# Mutating a minibinder against a Bacillota HPt domain-containing protein

The target is an HPt domain-containing protein from Bacillota.

Target sequence: MNIRECYDTIGADFEDVLGRLGSESLIQRFALKFIDDGSYNELTEALAEKNAEKAFRAAHTLKGICLNLGLKNLYTVSSDLTEKLRGRELDGYEALYEKVSEQYKITVNALKSVE

Starting minibinder: SNLYEFYLLLVQFMDIRGDKSLTAKERFRKRAKLGRALAKVMRALERKVAEARAAGDFEEAAGHQEHLDAAEDLLTDVEKANGESRDDDQ

Co-folded model of the target and the binder:
Amino acid sequence: MNIRECYDTIGADFEDVLGRLGSESLIQRFALKFIDDGSYNELTEALAEKNAEKAFRAAHTLKGICLNLGLKNLYTVSSDLTEKLRGRELDGYEALYEKVSEQYKITVNALKSVE
Amino acid sequence: SNLYEFYLLLVQFMDIRGDKSLTAKERFRKRAKLGRALAKVMRALERKVAEARAAGDFEEAAGHQEHLDAAEDLLTDVEKANGESRDDDQ
Repeated sequence: MNIRECYDTIGADFEDVLGRLGSESLIQRFALKFIDDGSYNELTEALAEKNAEKAFRAAHTLKGICLNLGLKNLYTVSSDLTEKLRGRELDGYEALYEKVSEQYKITVNALKSVE
Repeated sequence: SNLYEFYLLLVQFMDIRGDKSLTAKERFRKRAKLGRALAKVMRALERKVAEARAAGDFEEAAGHQEHLDAAEDLLTDVEKANGESRDDDQ
């Protein structure tokens, strides 16, 4: 599928990013780099280590990347987790993390399908 | 354009974070270079906000301000990452 169809499939805001970048090929170039981004893995590792500071920074970075690439659904759940972790309290993070993990897998699998 | 340059720097940021082959010293140096490039983009965006406001183009000014805010957030993340990585270089 093409990058526009990919964005439509995952509920991402293609028209917003198109307005900013002006070119579908630029959107594809930048969005496909997300597949190799380490923020999600850093978040997962930090939470497993119970390192709330590192987890907050990873979630905040993931949120920022998603915002700029127009990955709306992953942005929303990453933002919720970021706000939870802003206080550096881990109690109750698991439900928010599960939502991030779900949207991350949906987003990356869809991006991997772009030709 | 300044927006295109911001997205190139965003890609570089993602590449640095995802590249497991980089040593801590290489990662620190790449992030430092990225931070300097972001600062240049931020200064250009600040000028565009000021110019748009002076011309009364407030919608354009708001758009440039959003990208300036995104660049500031990214620079903060880069600086925090490098602050921690300096100890790892020793």

All structures and mutation effects described here are computed predictions, not measurements.

## Phe6→Leu/Arg17→Tyr

Both mutations lie in helix 1 of the starting binder, which has no reliable pose from which to read contacts. Predicted affinity decreases. The mutant cannot be placed reliably either, so contacts offer no explanation, and the starting design remains the parent.

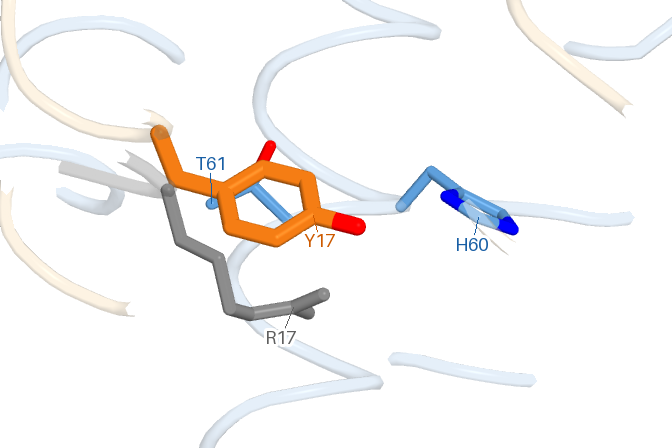
Arg17→Tyr near target His60 and Thr61, with the old binder laid onto the new pose (old side chain gray, new one orange, target residues blue). These views use one predicted model apiece and draw its polar contacts as dashes; the text counts only contacts that most of the models share.

## Asp77→Pro

Binder Asp77 sits in helix 3, its partners likewise unknown. With proline, predicted affinity decreases and the pose stays uncertain. Proline lacks a backbone amide hydrogen and may disturb the helix.

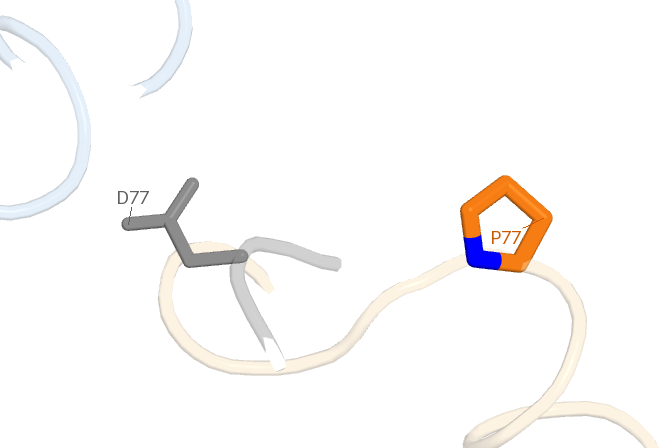
Asp77→Pro, with the old binder laid onto the new pose and no target residue close enough to draw.

## Thr76→Asp

The neighboring binder residue, Thr76, also has no assignable contacts. Predicted affinity increases greatly, and this mutant becomes the parent. Asp76 forms a salt bridge with target Arg57, a charge pairing that threonine cannot offer and that may help settle the binder into a defined pose.

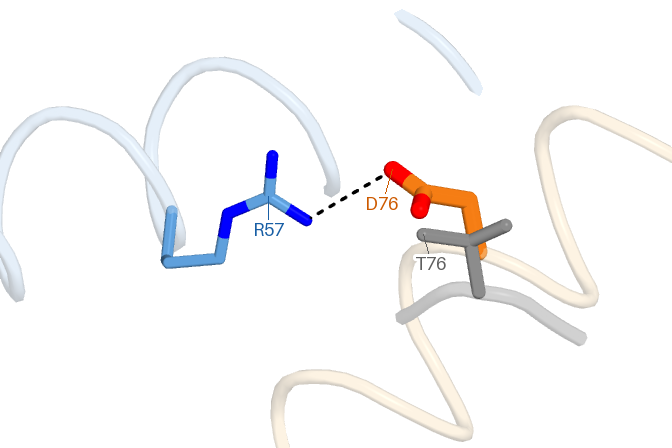
Thr76→Asp beside target Arg57.

## Tyr7→Phe

In binder helix 1, Tyr7 rests against target Leu21, Phe30 and Asn68 and hydrogen-bonds to the Asn68 backbone. Predicted affinity decreases sharply with phenylalanine, and the pose becomes unreliable. Only the hydroxyl has been removed, which suggests that its hydrogen bonding helps anchor the helix.

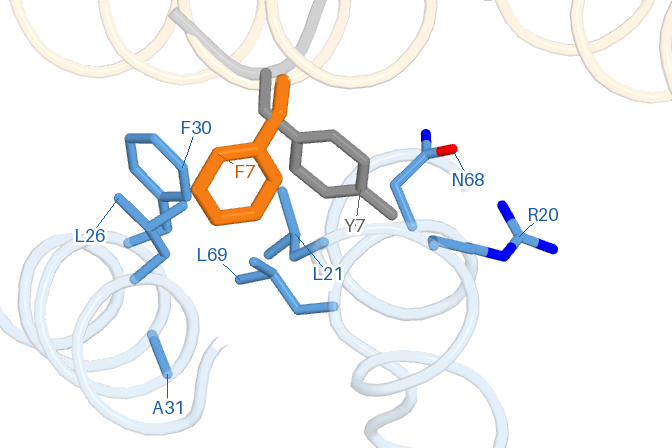
Tyr7→Phe laid onto the parent's pose, among target residues including Leu21, Phe30 and Asn68.

## Leu3→Phe/Asp15→Gln

Along helix 1, binder Leu3 lies against target Arg20, while binder Asp15 forms a salt bridge with target Lys33. The pair of mutations decreases predicted affinity. Phe3 keeps the Arg20 contact and binder Tyr7 gains one with target Leu69, but Gln15 only grazes Lys33. The lost salt bridge is a plausible cause, though neither mutation is tested alone.

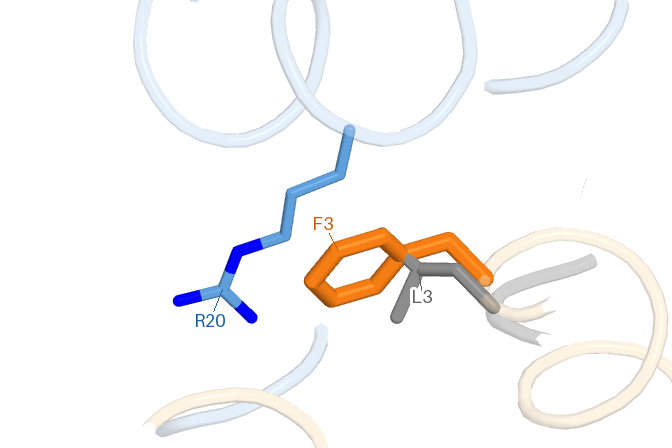
Leu3→Phe beside target Arg20.

## Tyr7→His

Histidine now replaces the binder tyrosine that contacts target Leu21, Phe30 and Asn68. The result is a large decrease in predicted affinity, with no dependable pose. Histidine can form hydrogen bonds, but its smaller, more polar ring probably matches neither the reach nor the packing of tyrosine.

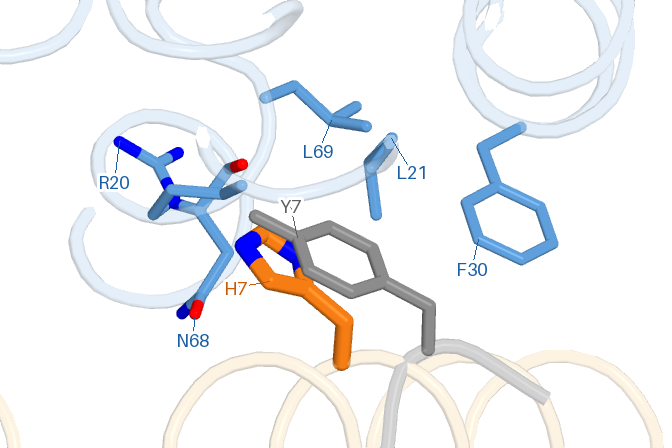
Tyr7→His with target Arg20, Leu21, Phe30, Asn68 and Leu69.

## Leu10→Phe/Arg17→Lys

Binder Leu10, in helix 1, touches target Leu69. Binder Arg17 forms salt bridges with target Asp37 and Glu42, hydrogen-bonds to Ser39, and lies against Ser39 and Thr61. Predicted affinity decreases steeply, and the mutant has no trustworthy placement. The larger ring might crowd the interface, or lysine might lose polar contacts; this mutant cannot separate the two.

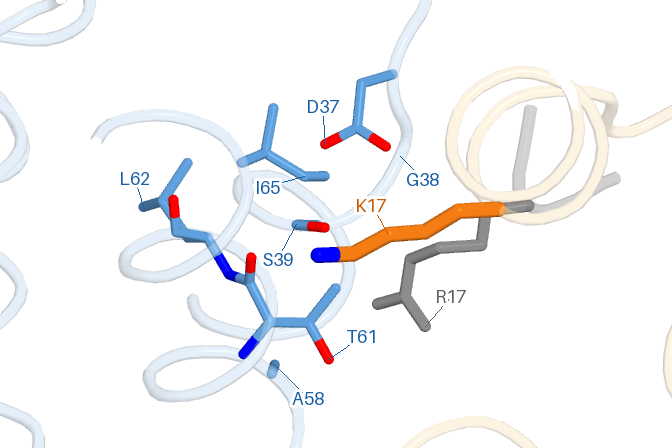
Arg17→Lys laid onto the parent's pose, near target residues including Asp37, Ser39 and Thr61.

## Leu10→Val

Here binder Leu10, the partner of target Leu69, changes alone. Predicted affinity decreases greatly, and the pose is again uncertain. Valine is shorter and less suited to helices, so it may fall short of Leu69 or unsettle helix 1.

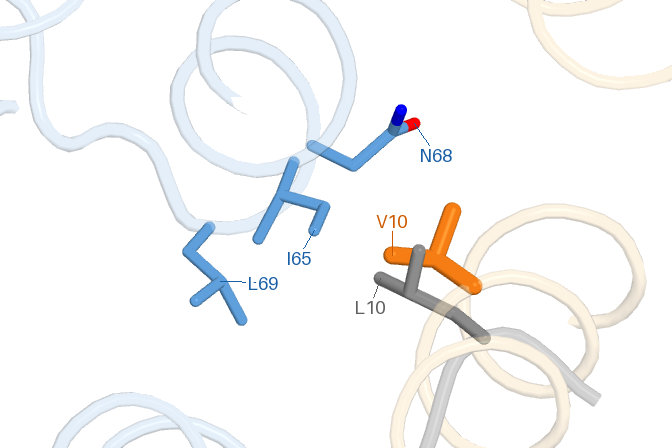
Leu10→Val with target Ile65, Asn68 and Leu69.

## Lys80→Trp

Lys80, in binder helix 3, leans on target Arg57. Tryptophan brings a large increase in predicted affinity and is carried forward. Trp80 packs against target Lys54 and Arg57 and hydrogen-bonds to Glu53. Its broad ring probably suits these long side chains, and removing a positive charge beside them may also relieve repulsion.

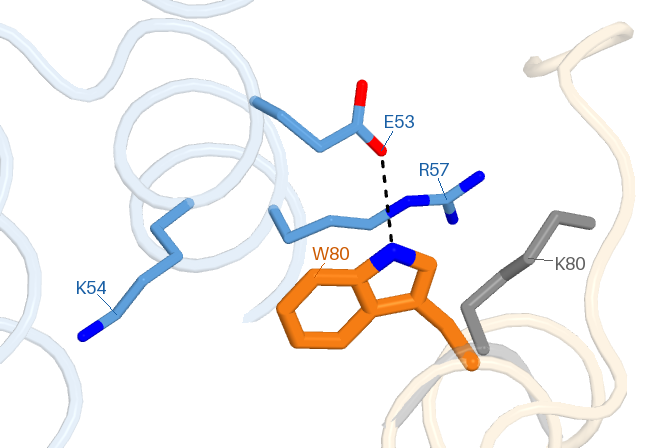
Lys80→Trp with target Glu53, Lys54 and Arg57.

## Met14→Leu

Met14, in binder helix 1, nestles among target Lys33, Asp37 and Ile65. Predicted affinity decreases with leucine, although it keeps these partners. Elsewhere, binder Tyr4 loses target Leu26 and Phe30, and binder Leu8 also loses Phe30, while binder Tyr7 and Leu10 gain target Arg20 and Asn68, respectively. The branched side chain may shift the helix away from the hydrophobic patch around Phe30.

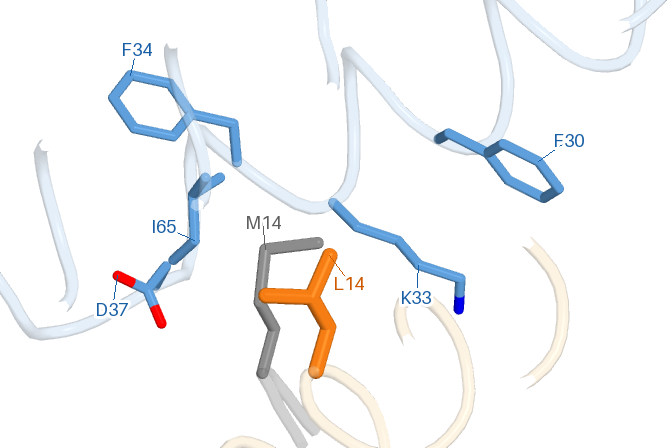
Met14→Leu with target Phe30, Lys33, Phe34, Asp37 and Ile65.

## Asp73→Glu

Asp73, in binder helix 3, only brushes target His60. Predicted affinity is essentially unchanged, so the parent stays. The longer Glu73 rests on His60 and hydrogen-bonds to it. Binder Tyr7 gains contact with target Arg20, while binder Met14 loses target Lys33, so gains and losses may cancel.

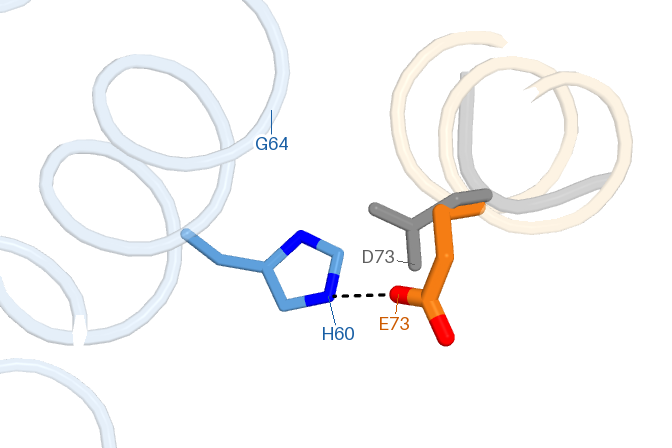
Asp73→Glu near target His60 and Gly64.

## Arg17→Glu/Asp77→Glu

Binder Arg17 pairs with target Asp37 and Glu42 and hydrogen-bonds to Ser39. Binder Asp77 forms a salt bridge with target Arg57 and hydrogen bonds with His60 and Thr61. Together, the mutations decrease predicted affinity sharply.

Glu17 scarcely reaches Glu42. Glu77 keeps His60 and touches target Gly64, but gives up Arg57 and Thr61. Binder Asp76 also loses its salt bridge, and binder Trp80 its hydrogen bond to target Glu53 and its packing against Lys54. Repulsion at the acidic patch and a displaced helix 3 could both contribute.

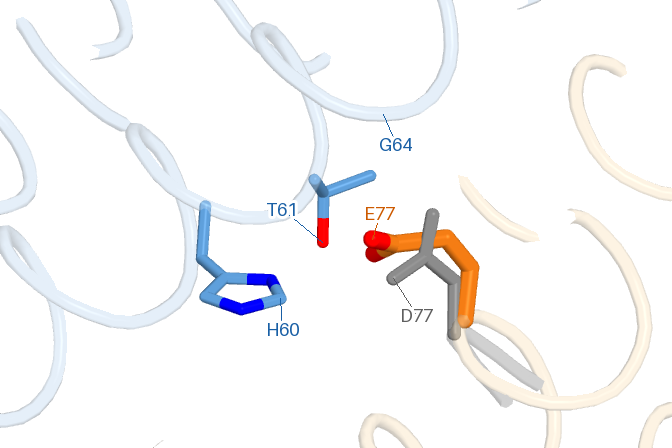
Asp77→Glu near target His60, Thr61 and Gly64, with the old binder laid onto the new pose.

## Leu3→Ile/Arg17→Lys

Binder Leu3 contacts target Arg20, and binder Arg17 engages target Asp37, Ser39 and Glu42. Predicted affinity increases, and both mutations pass into the parent.

Ile3 makes little contact with Arg20. Lys17 keeps the Glu42 salt bridge and lies along target Gly38, Ser39 and Thr61, while binder Met14 gains target Phe34. Closer packing may outweigh the lost bonds to Asp37 and Ser39, though neither mutation can take the credit alone. Lysine's acceptability here hints that Phe10 is the liability in Leu10→Phe/Arg17→Lys, although the parents differ.

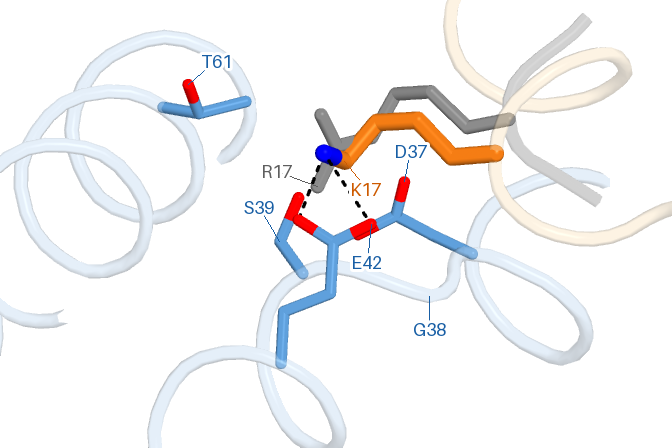
Arg17→Lys with target Asp37, Gly38, Ser39, Glu42 and Thr61.

## Met14→Leu/Lys17→Arg

Binder Met14 now touches target Lys33, Phe34, Asp37 and Ile65, and binder Lys17 meets target Gly38, Ser39, Glu42 and Thr61. A decrease in predicted affinity follows the double mutation.

Arg17 recovers its earlier polar bonds, binder Asp73 gains a salt bridge with target Lys63, and binder Tyr7 packs against target Arg20. However, Leu14 retains only Ile65, and binder Tyr4 loses target Leu26, Arg29 and Phe30. Met14→Leu alone also loosens Tyr4, making leucine the likelier cause.

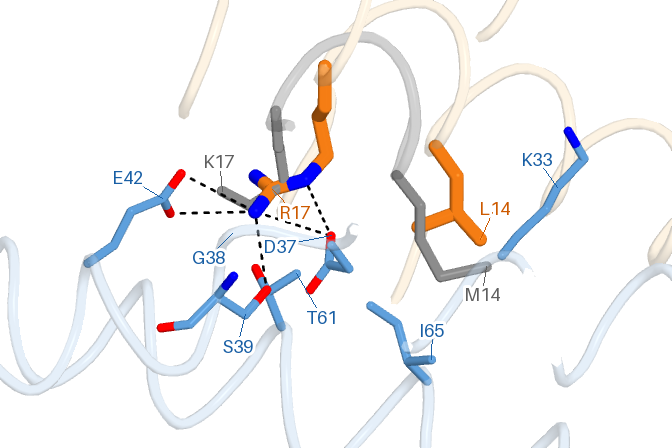
Met14→Leu/Lys17→Arg among target residues including Lys33, Asp37, Glu42 and Ile65.

## Tyr7→Leu

In this parent, binder Tyr7 hydrogen-bonds to target Arg20 and the Asn68 backbone while packing against Leu21, Phe30 and Asn68. Leucine decreases predicted affinity greatly. It keeps the packing partners but loses the hydrogen bonds, and binder Met14 and Lys17 part from target Phe34 and Thr61, respectively. New contacts from binder Leu10 to target Ile65 and binder Asp77 to target His60 apparently cannot compensate. As with phenylalanine, hydrophobic contact alone seems insufficient.

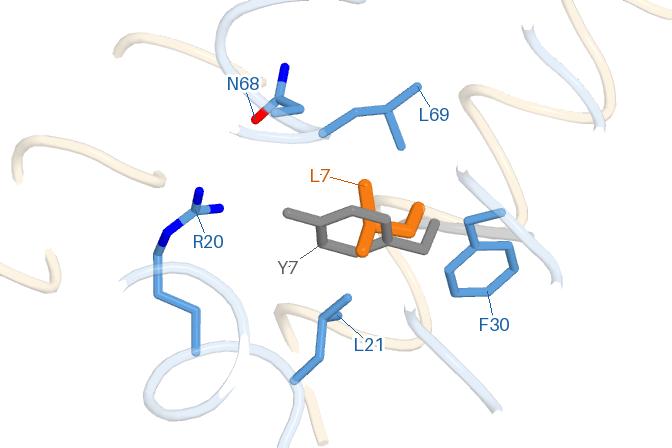
Tyr7→Leu with target Arg20, Leu21, Phe30, Asn68 and Leu69.

## Asp76→Glu

Binder Asp76 now has only marginal contact with target Arg57. Predicted affinity holds about steady with glutamate, and the parent is kept. Glu76 restores the salt bridge, which may add little once binder Asp77 and Trp80 both engage Arg57.

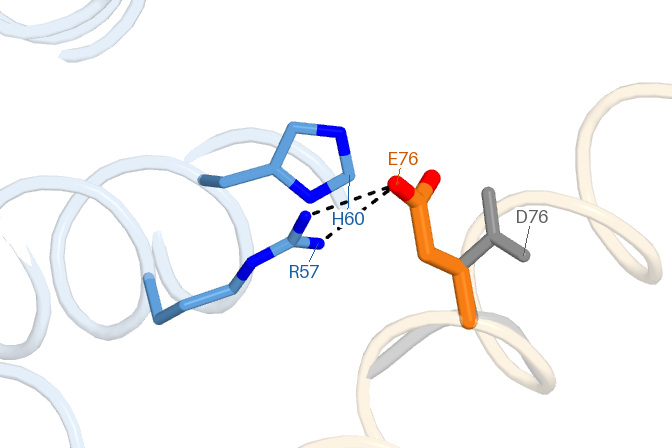
Asp76→Glu near target Arg57 and His60.

## Phe6→Tyr

Phe6, in binder helix 1, sits against target Asn68. Adding a hydroxyl decreases predicted affinity. Tyr6 keeps the contact and adds a hydrogen bond to Asn68, but binder Met14 loses target Phe34. The new bond may come at the cost of packing farther along the helix.

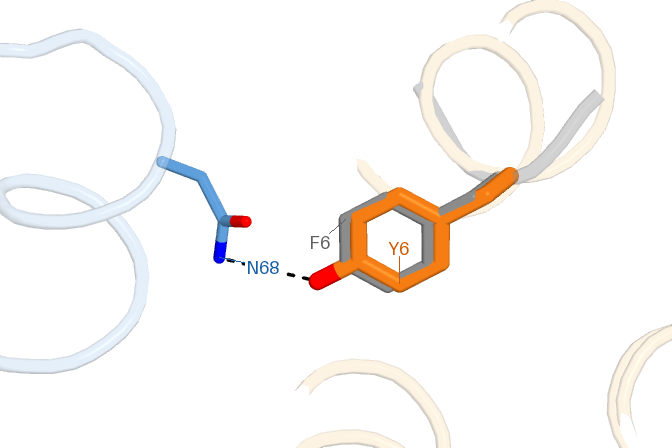
Phe6→Tyr beside target Asn68.

## The resulting design and what the predictions favor

The best design carries Leu3→Ile/Arg17→Lys/Thr76→Asp/Lys80→Trp. Its predicted affinity is far higher than that of the starting binder, and its interface is modelled with confidence.

Final sequence: SNIYEFYLLLVQFMDIKGDKSLTAKERFRKRAKLGRALAKVMRALERKVAEARAAGDFEEAAGHQEHLDAAEDLLDDVEWANGESRDDDQ

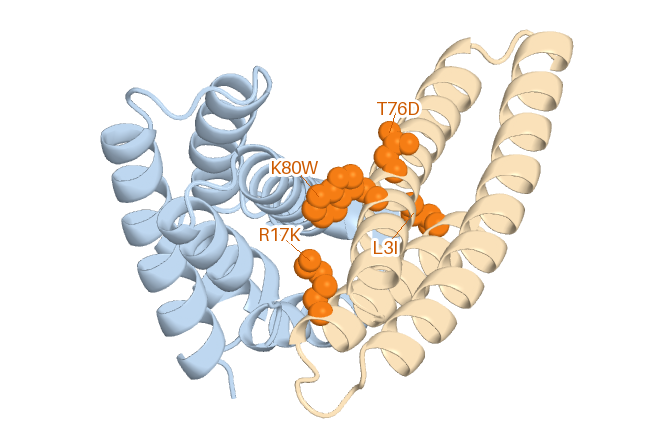
The final complex, with the target pale blue, the binder pale orange and side chains that differ from the start as orange spheres.

On binder helix 1, the predictions favor tyrosine at position 7, which combines ring packing near target Leu21 and Phe30 with hydrogen bonds to Arg20 and Asn68. They also prefer phenylalanine at binder position 6, leucine at 10 and flexible methionine at 14, with Tyr4, Leu8 and Val11 helping to cover target Phe30. Complementary charges flank this core: binder Asp15 faces target Lys33, and binder Lys17 faces target Glu42, although both positions are tested only in double mutants.

On binder helix 3, the predictions favor an acidic residue at 76, aspartate at 77 and tryptophan at 80, all gathered around target Arg57.

They argue against replacing binder Tyr7, shortening Leu10, branching Met14 or putting proline at 77, and probably against a negative charge at 17. An extra hydrogen bond or salt bridge does not by itself raise predicted affinity, especially when packing along helix 1 is lost in exchange.